Scientist: How does a nanobody grip a helical surface that mixes greasy aromatic rings with hydroxyls and charges? It has to cover the rings without leaving buried polar groups short of partners. The target is a DnaA N-terminal domain-containing protein from candidate-phyla bacteria.

Target sequence: MNSEELWQAVLAQLQLSLSPASFTTWFKNTKISSLEKNTAIISVPNSFVKEWLEQKYTKTILKILHSLNEDIKEIRYEIKSVKKEEKSRETLLF

Starting nanobody: QVQLQESGGGLVQAGGSLRLSCAASGNISSLDAMGWYRQAPGKEREFVAAIDYEGDTLYADSVKGRFTISRDNAKNTVYLQMNSLKPEDTAVYYCASDAGRYWGQGTQVTVSS

Structure prediction before any mutation:
Amino acid sequence: MNSEELWQAVLAQLQLSLSPASFTTWFKNTKISSLEKNTAIISVPNSFVKEWLEQKYTKTILKILHSLNEDIKEIRYEIKSVKKEEKSRETLLF
Amino acid sequence: QVQLQESGGGLVQAGGSLRLSCAASGNISSLDAMGWYRQAPGKEREFVAAIDYEGDTLYADSVKGRFTISRDNAKNTVYLQMNSLKPEDTAVYYCASDAGRYWGQGTQVTVSS
């Protein structure tokens, strides 16, 4: 399972347990930016989201990640503009 | 479009209290998280406090124990109760919604020594 497929599986599980508003608020524009042997690095759009996920959702996310890939033991966050691959299709740069 | 209007700022002596309000209007069906940021002159805007739709909260370390965020979902309004104010709390306080997507105009808080 690649990192994109893994993150979509995590998002699908979170979506089942969160209100639609909460899910959109916290997980829109998030992805796994790198998947190391034991660590998933999650890209978030700004410090507001980083602070909230780090303090409120890390345990939940890690439980889901570990259930999907038993090698993952740790989560780290990085702030990155994730107006991502979909945005590139919308630009005139192509 | 969402409009945010802050109120409750002013001048207060150190050790005093203020209560800020932020009322949301417009197309608010998607609002979940609201919060407060502040910006002192010459500094970058910094996180103060946030609250989600269910009432769960998060605070910057510099304000824990002194500030309390709350919300009234029926009024689409968020409050920041600021107690034990210090001169370093002097800033323009901005309301933010939708995890930083919408911002108010700001309200000035000035804490004199």

Colleague: The structures and binding effects here are all computed, and only experiments could confirm them. Numbering runs sequentially along each chain, with no antibody scheme. Changes are always in the binder, and each candidate is compared with the baseline, the best design so far.

Scientist: Take D52E, in CDR2. The aspartate rests against the target's Trp52.

Colleague: Predicted binding is greatly improved, and this becomes the baseline. Glu52 keeps that contact, lies against the target's Trp26, and hydrogen-bonds to Ser22 and Trp26. The extra methylene probably brings the carboxylate within reach of those donors.

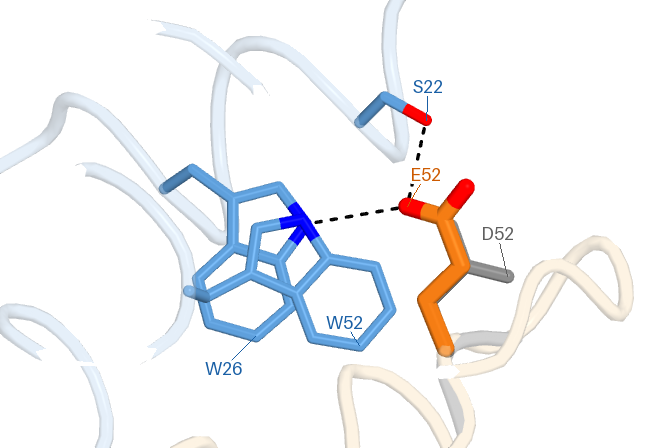
D52E beside target Ser22, Trp26 and Trp52, with the old side chain gray, the new one orange and target residues blue. In every panel, a dashed line is a polar contact in that particular model; only those that persist from model to model count as bonds in the text.

Scientist: What about G35S, in CDR1? The glycine only grazes the target's Phe48.

Colleague: It ranks far worse. Ser35 and the binder's Phe47 now meet Phe48, while the binder's Ala96 loses it. The ring may need the space glycine leaves, and a hydroxyl is a poor neighbor for it.

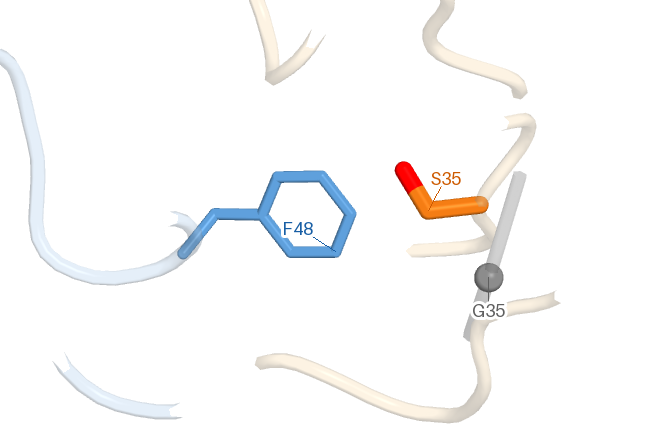
G35S with target Phe48.

Scientist: Suppose L58I comes with G100Y. Leu58, in CDR2, lies across target Glu51, Trp52, Gln55 and Lys56, and Gly100, in CDR3, brushes Asn46 and Phe48.

Colleague: The pair underperforms in silico. Ile58 keeps the same partners, Tyr100 leans on Asn46, and the binder's Tyr59 gains a backbone hydrogen bond with target Gln55. Those contacts don't explain the decline, and either change could be responsible.

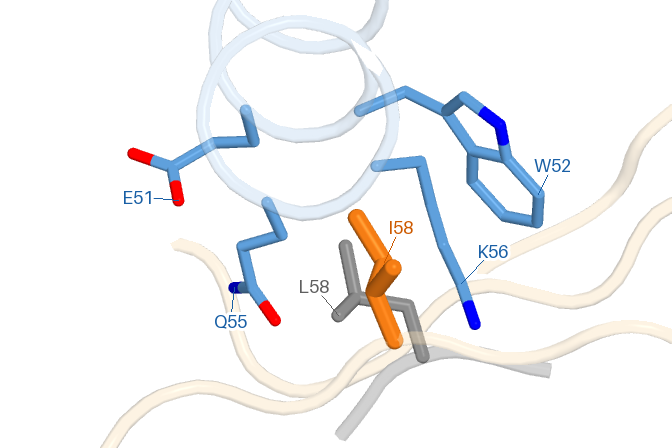
L58I with target Glu51, Trp52, Gln55 and Lys56.

Scientist: And A33M, D56G, L58H and D98N together? Ala33 touches target Trp26 and Phe48, Asp56 meets Trp52 and forms a salt bridge with Lys56, Leu58 covers that same helix, and Asp98 skims Lys28.

Colleague: This candidate is much less likely to bind, by the model. It has no reliable predicted placement, so new contacts can't be read. Losing the salt bridge while disturbing hydrophobic contacts may simply be too much.

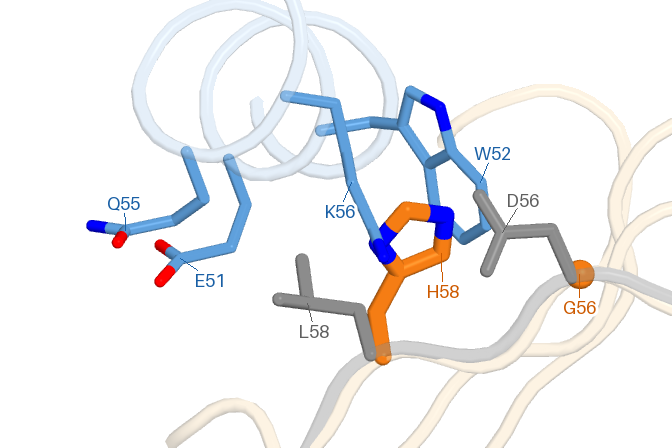
L58H and D56G laid onto the baseline pose, with target Glu51, Trp52, Gln55 and Lys56.

Scientist: How does D56E fare alone? That is the CDR2 aspartate beside target Trp52, paired with Lys56.

Colleague: Predicted binding drops sharply. Glu56 retains both interactions and also rests along the lysine, so the contacts offer no clear cause. Perhaps the longer chain must bend awkwardly to make a pairing that aspartate already reaches.

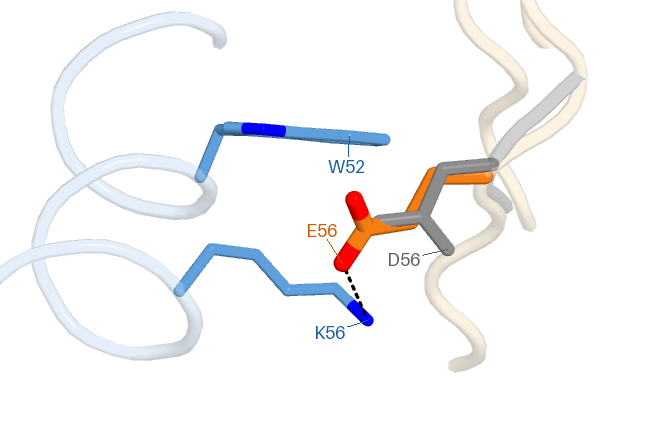
D56E with target Trp52 and Lys56.

Scientist: Consider A99V with G100P, in CDR3. Ala99 touches target Phe48 and hydrogen-bonds through its backbone to Asn46, and Gly100 lightly meets both.

Colleague: They are expected to hurt badly, and the model finds no convincing way to seat the binder. A branched residue followed by proline restricts the backbone, which may deny the loop its shape.

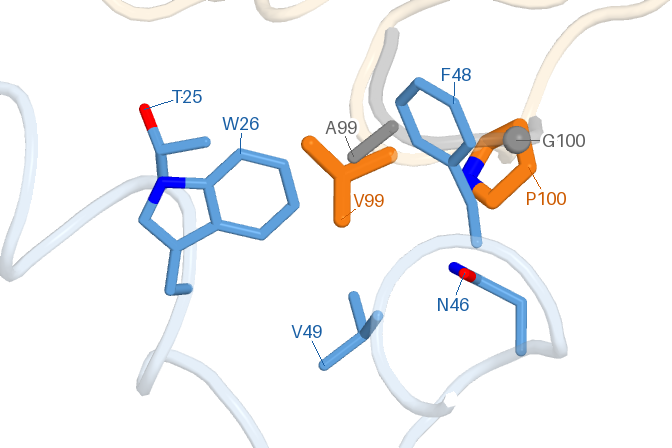
A99V and G100P with target Thr25, Trp26, Asn46, Phe48 and Val49.

Scientist: What of L58Y and A99R? Leu58 sits on the target helix carrying Trp52, and Ala99 meets Asn46 and Phe48.

Colleague: That candidate ranks far worse. The binder docks differently, with Tyr58 against target Thr25, Trp26, Lys28 and Val49, and Arg99 near the like-charged Lys84. The bulkier pair may not fit the earlier arrangement.

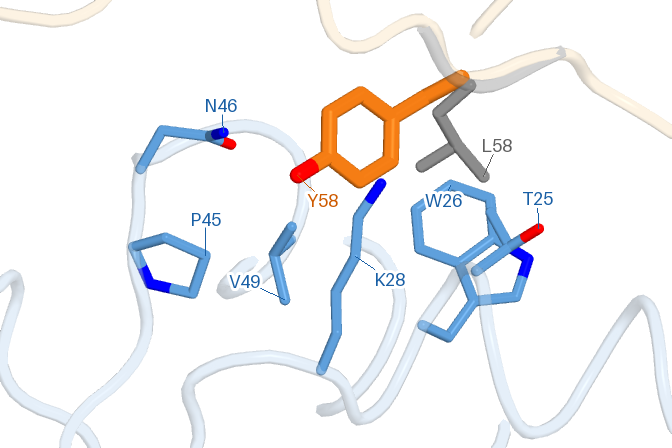
L58Y with target Thr25, Trp26, Lys28 and Val49, the old binder laid onto the new pose.

Scientist: Now Y53W, E54D, A99P and R101Q. In CDR2, Tyr53 brushes target Ala21 and Glu54 hydrogen-bonds to Ser19. In CDR3, Ala99 meets Asn46 and Phe48, and Arg101 grazes Asn46 and Glu90.

Colleague: The set underperforms heavily in silico. Trp53 settles on Ala21, and Pro99 keeps the Asn46 bond while covering target Thr25, Trp26, Phe48 and Val49. But Asp54 loses Ser19, Gln101 only skims Thr91, and the binder's Ala96 leaves Phe48. Those losses may outweigh the added packing.

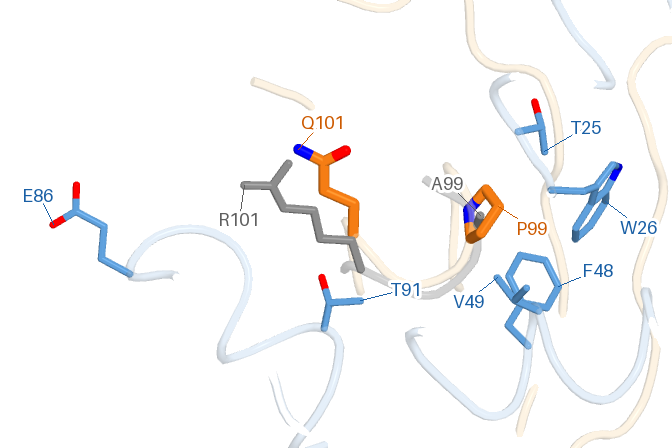
A99P and R101Q with target Thr25, Trp26, Phe48, Val49 and Thr91.

Scientist: What if A99P and E54D come with A33S and E52D? Ala99 and Glu54 start as before, Ala33 touches target Trp26 and Phe48, and Glu52 bonds to Ser22 and Trp26.

Colleague: Predicted binding is greatly reduced. Pro99 spreads over the same patch and Asp54 bonds to target Ser19 and Ser22, but Ser33 loses Phe48 and Asp52 keeps only Trp52. Undoing the earlier gain at 52 probably contributes, though it isn't isolated here.

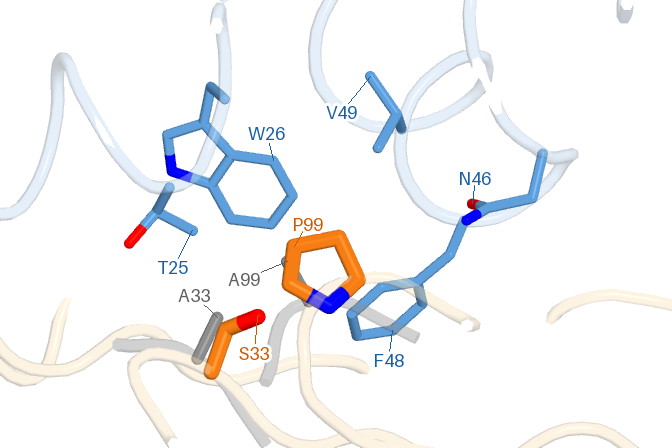
A99P and A33S with target Thr25, Trp26, Asn46, Phe48 and Val49.

Scientist: Does Y53H matter by itself? The tyrosine has only a glancing contact with target Ala21.

Colleague: It ranks worse. His53 holds no lasting contact, so the smaller, more polar ring may cover this edge less well in this pose.

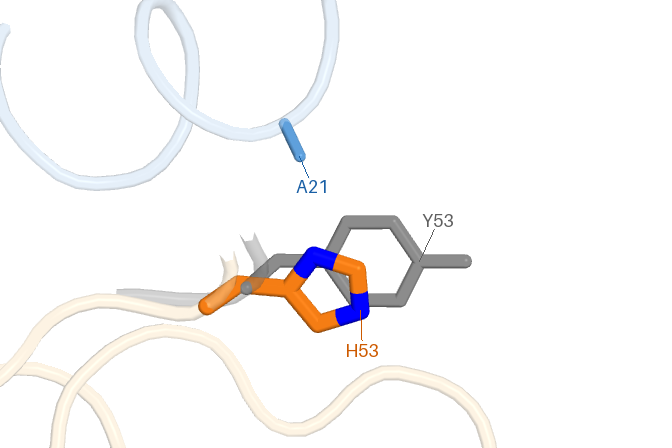
Y53H with target Ala21.

Scientist: And R101G? The arginine just brushes target Asn46 and Glu90.

Colleague: It is expected to hurt. Gly101 merely grazes target Leu92, and the binder's Ala96 comes off Phe48. Removing the side chain may let CDR3 settle differently.

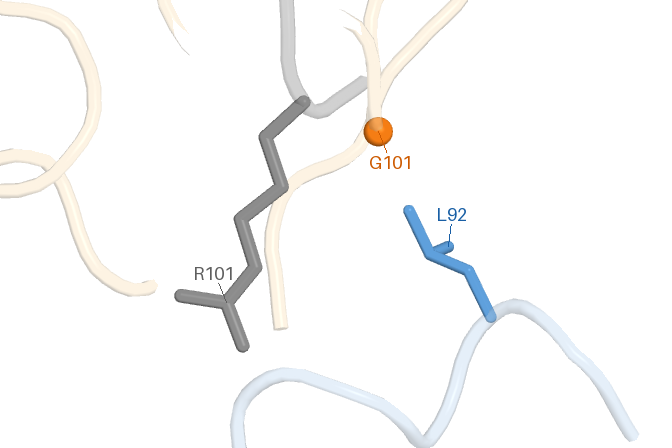
R101G with target Leu92, the old binder laid onto the new pose.

Scientist: Say R101G is paired with D98V. Arg101 has those same light contacts, and Asp98 skims target Lys28.

Colleague: This outperforms the baseline in silico and replaces it. The pose shifts, putting Val98 against target Thr25, Trp26 and Phe48. Its backbone takes over the Asn46 bond from Ala99, while Gly101 only brushes Glu90. The binder's Phe47 gains Phe48, though its Asp32 leaves Thr25. Since R101G alone ranks worse, valine likely drives the gain by fitting a nonpolar patch that would be costly for a carboxylate.

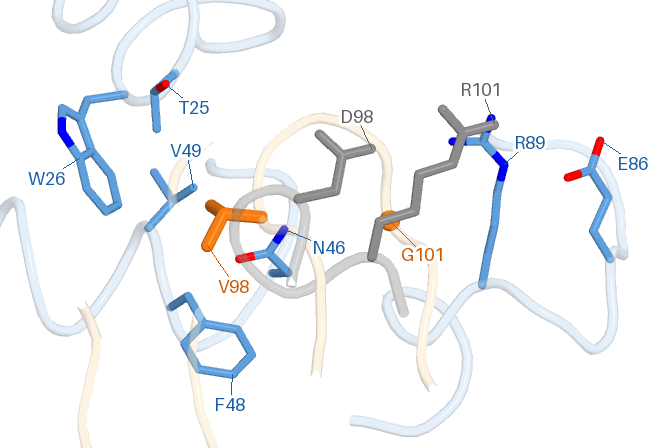
D98V and R101G with target Thr25, Trp26, Asn46 and Phe48.

Scientist: What does Y102K do? That CDR3 tyrosine grazes target Arg89.

Colleague: Predicted binding is essentially unchanged, so the baseline stays. Lys102 finds no regular partner, suggesting the position contributes little.

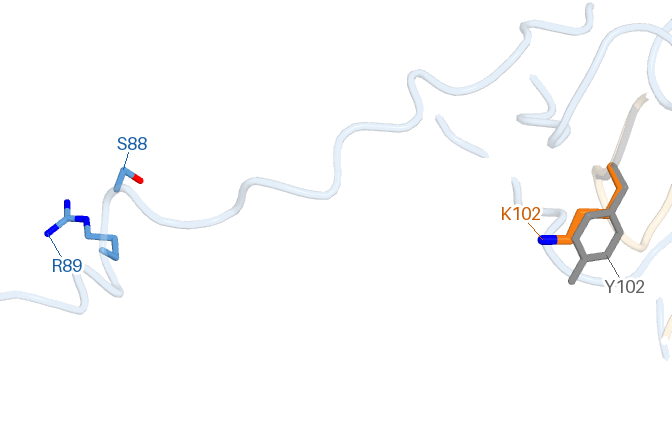
Y102K with target Ser88 and Arg89.

Scientist: How about M34R with Y53H? Met34, in CDR1, has no lasting target contact, and Tyr53 now rests on target Ala21.

Colleague: They rank about level with the baseline and aren't kept. Arg34 stays out of the interface, and the binder's Trp103 picks up target Thr91. This time His53 does reach Ala21, which may be why histidine is tolerated.

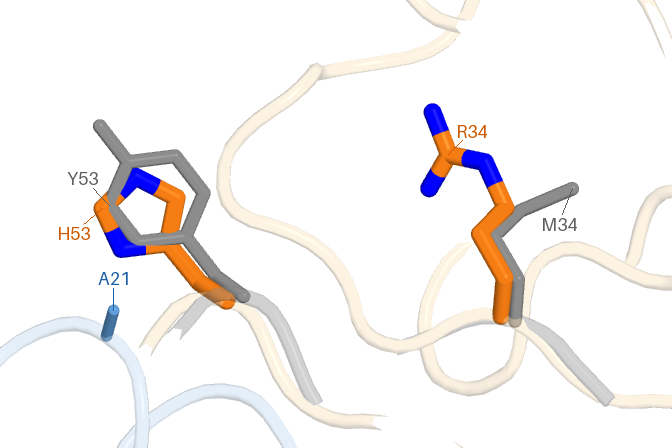
Y53H and M34R with target Ala21.

Scientist: Take E52D, E54D, V98G and G101E. Glu52 bonds to target Ser22 and Trp26, Glu54 bonds to Ser19, Val98 fills the patch by Phe48, and Gly101 brushes Glu90.

Colleague: By the model, binding is far less likely. The pose moves, both shortened acids lose their hydrogen bonds, Gly98 drops out of contact, and Glu101 only skims target Asn46. Ala99 regains its Asn46 bond, which apparently can't offset the lost reach and packing.

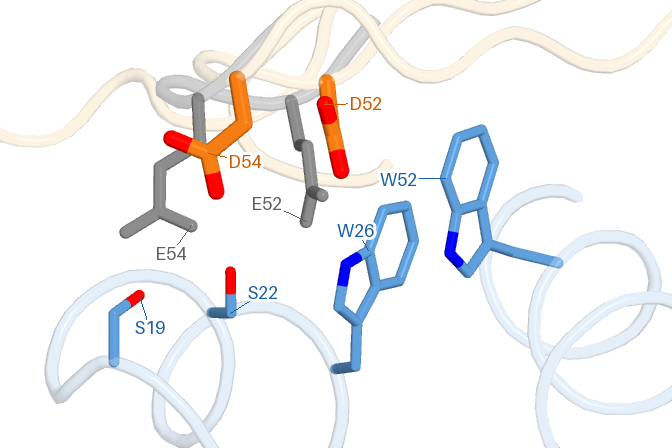
E52D and E54D with target Ser19, Ser22, Trp26 and Trp52.

Scientist: And L31Q, M34R, A96G and A99L? In CDR1, Leu31 grazes target Ala21 and Thr25, and Met34 has no partner. In CDR3, Ala96 touches Phe48, and Ala99 brushes Thr24 and Thr25.

Colleague: Predicted binding is improved, and all four enter the baseline. Leu99 lies against target Lys28, presumably along its hydrocarbon stem, while Gln31 and Arg34 add no contacts. Gly96 eases off Phe48 as the binder's Trp103 reaches it, and Glu54 sits closer on target Ser19. Better packing is plausible, but no single change can take the credit.

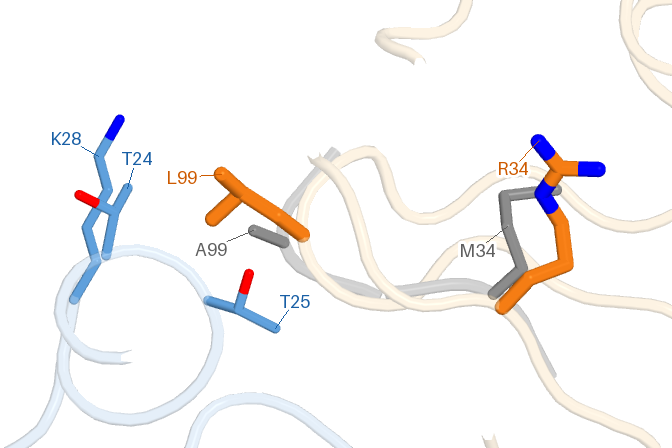
A99L and M34R with target Thr24, Thr25 and Lys28.

Scientist: What about Q31L, T57Q, V98F and G101F? Gln31 skims target Ala21 and Thr25, Thr57 in CDR2 bonds through its backbone to Lys56, Val98 meets Thr25, Trp26 and Phe48, and Gly101 grazes Arg89.

Colleague: The candidate ranks much worse. Leu31 and Gln57 keep the old contacts, and Phe101 gains target Pro45, Asn46, Lys84 and Ser88. However, Phe98 gives up Thr25, and the binder's framework Tyr37 loses its packing and hydrogen bond with target Ser47. The added rings may pry that part of the interface apart.

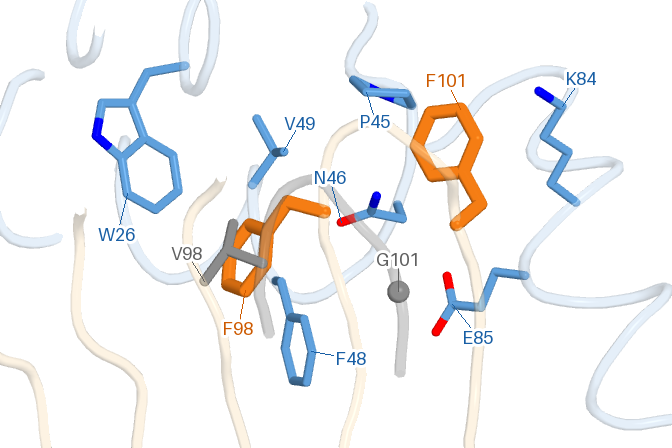
V98F and G101F with target Trp26, Pro45, Asn46, Phe48 and Lys84.

Scientist: Consider G35S, L58I, G96A and Y102R. Both glycines lightly touch target Phe48, Leu58 spans Glu51, Trp52, Gln55 and Lys56, and Tyr102 has no regular partner.

Colleague: It underperforms by a wide margin in silico. Ile58 keeps its partners and Arg102 finds none. Ser35 and Ala96 both press on Phe48, while the binder's Phe47 loses that ring, Tyr37 slips from target Ser47, and Val98 loses its Asn46 bond. Crowding around Phe48 would fit the result for G35S alone.

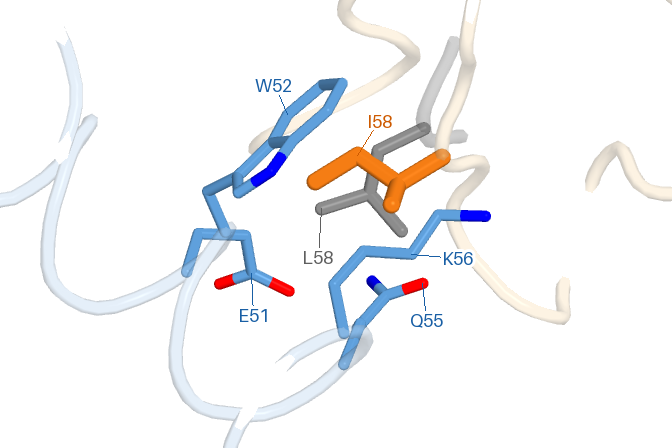
L58I with target Glu51, Trp52, Gln55 and Lys56.

Scientist: Which design comes out best overall?

Colleague: The one carrying L31Q, M34R, D52E, A96G, D98V, A99L and R101G. It ranks far better than the start, with a confidently predicted interface.

Final sequence: QVQLQESGGGLVQAGGSLRLSCAASGNISSQDARGWYRQAPGKEREFVAAIEYEGDTLYADSVKGRFTISRDNAKNTVYLQMNSLKPEDTAVYYCGSVLGGYWGQGTQVTVSS

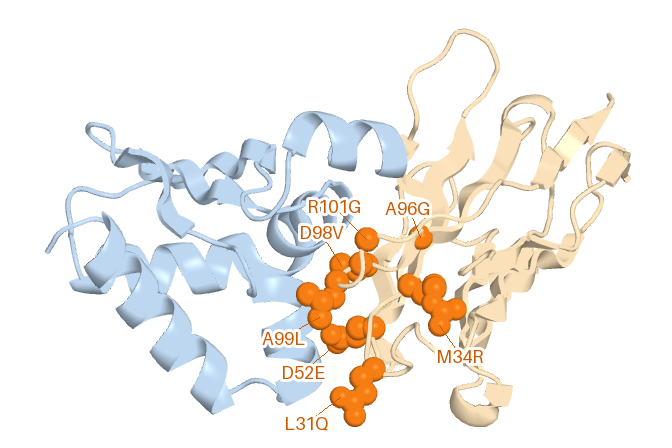
The final complex, with the target pale blue, the binder pale orange and side chains that differ from the start as orange spheres.

Scientist: So what does this target want from a binder?

Colleague: The predictions favor nonpolar cover for its Trp26, Phe48 and Trp52, edged by polar groups of the right length. The binder's Val98 and Ala33 meet Trp26, Ala50 and Leu58 meet Trp52, and framework Tyr37, Phe47 and Trp103 surround Phe48, with Gly35 leaving room. Leu99 adds contact with target Lys28.

Among the binder's acids, they favor glutamate at 52 to reach target Ser22 and Trp26, but aspartate at 56 for Lys56. Glu54 bonds to target Ser19, though its value is never isolated. Binder positions 34 and 102 appear tolerant.

They disfavor serine at 35, a shorter acid at 52 and a longer one at 56. Replacing Leu58, putting proline in CDR3, or adding large rings at 98 and 101 also looks risky, though those appear only in combinations. Extra contacts alone don't earn a better prediction, especially when the existing fit around the target's Phe48 is disturbed.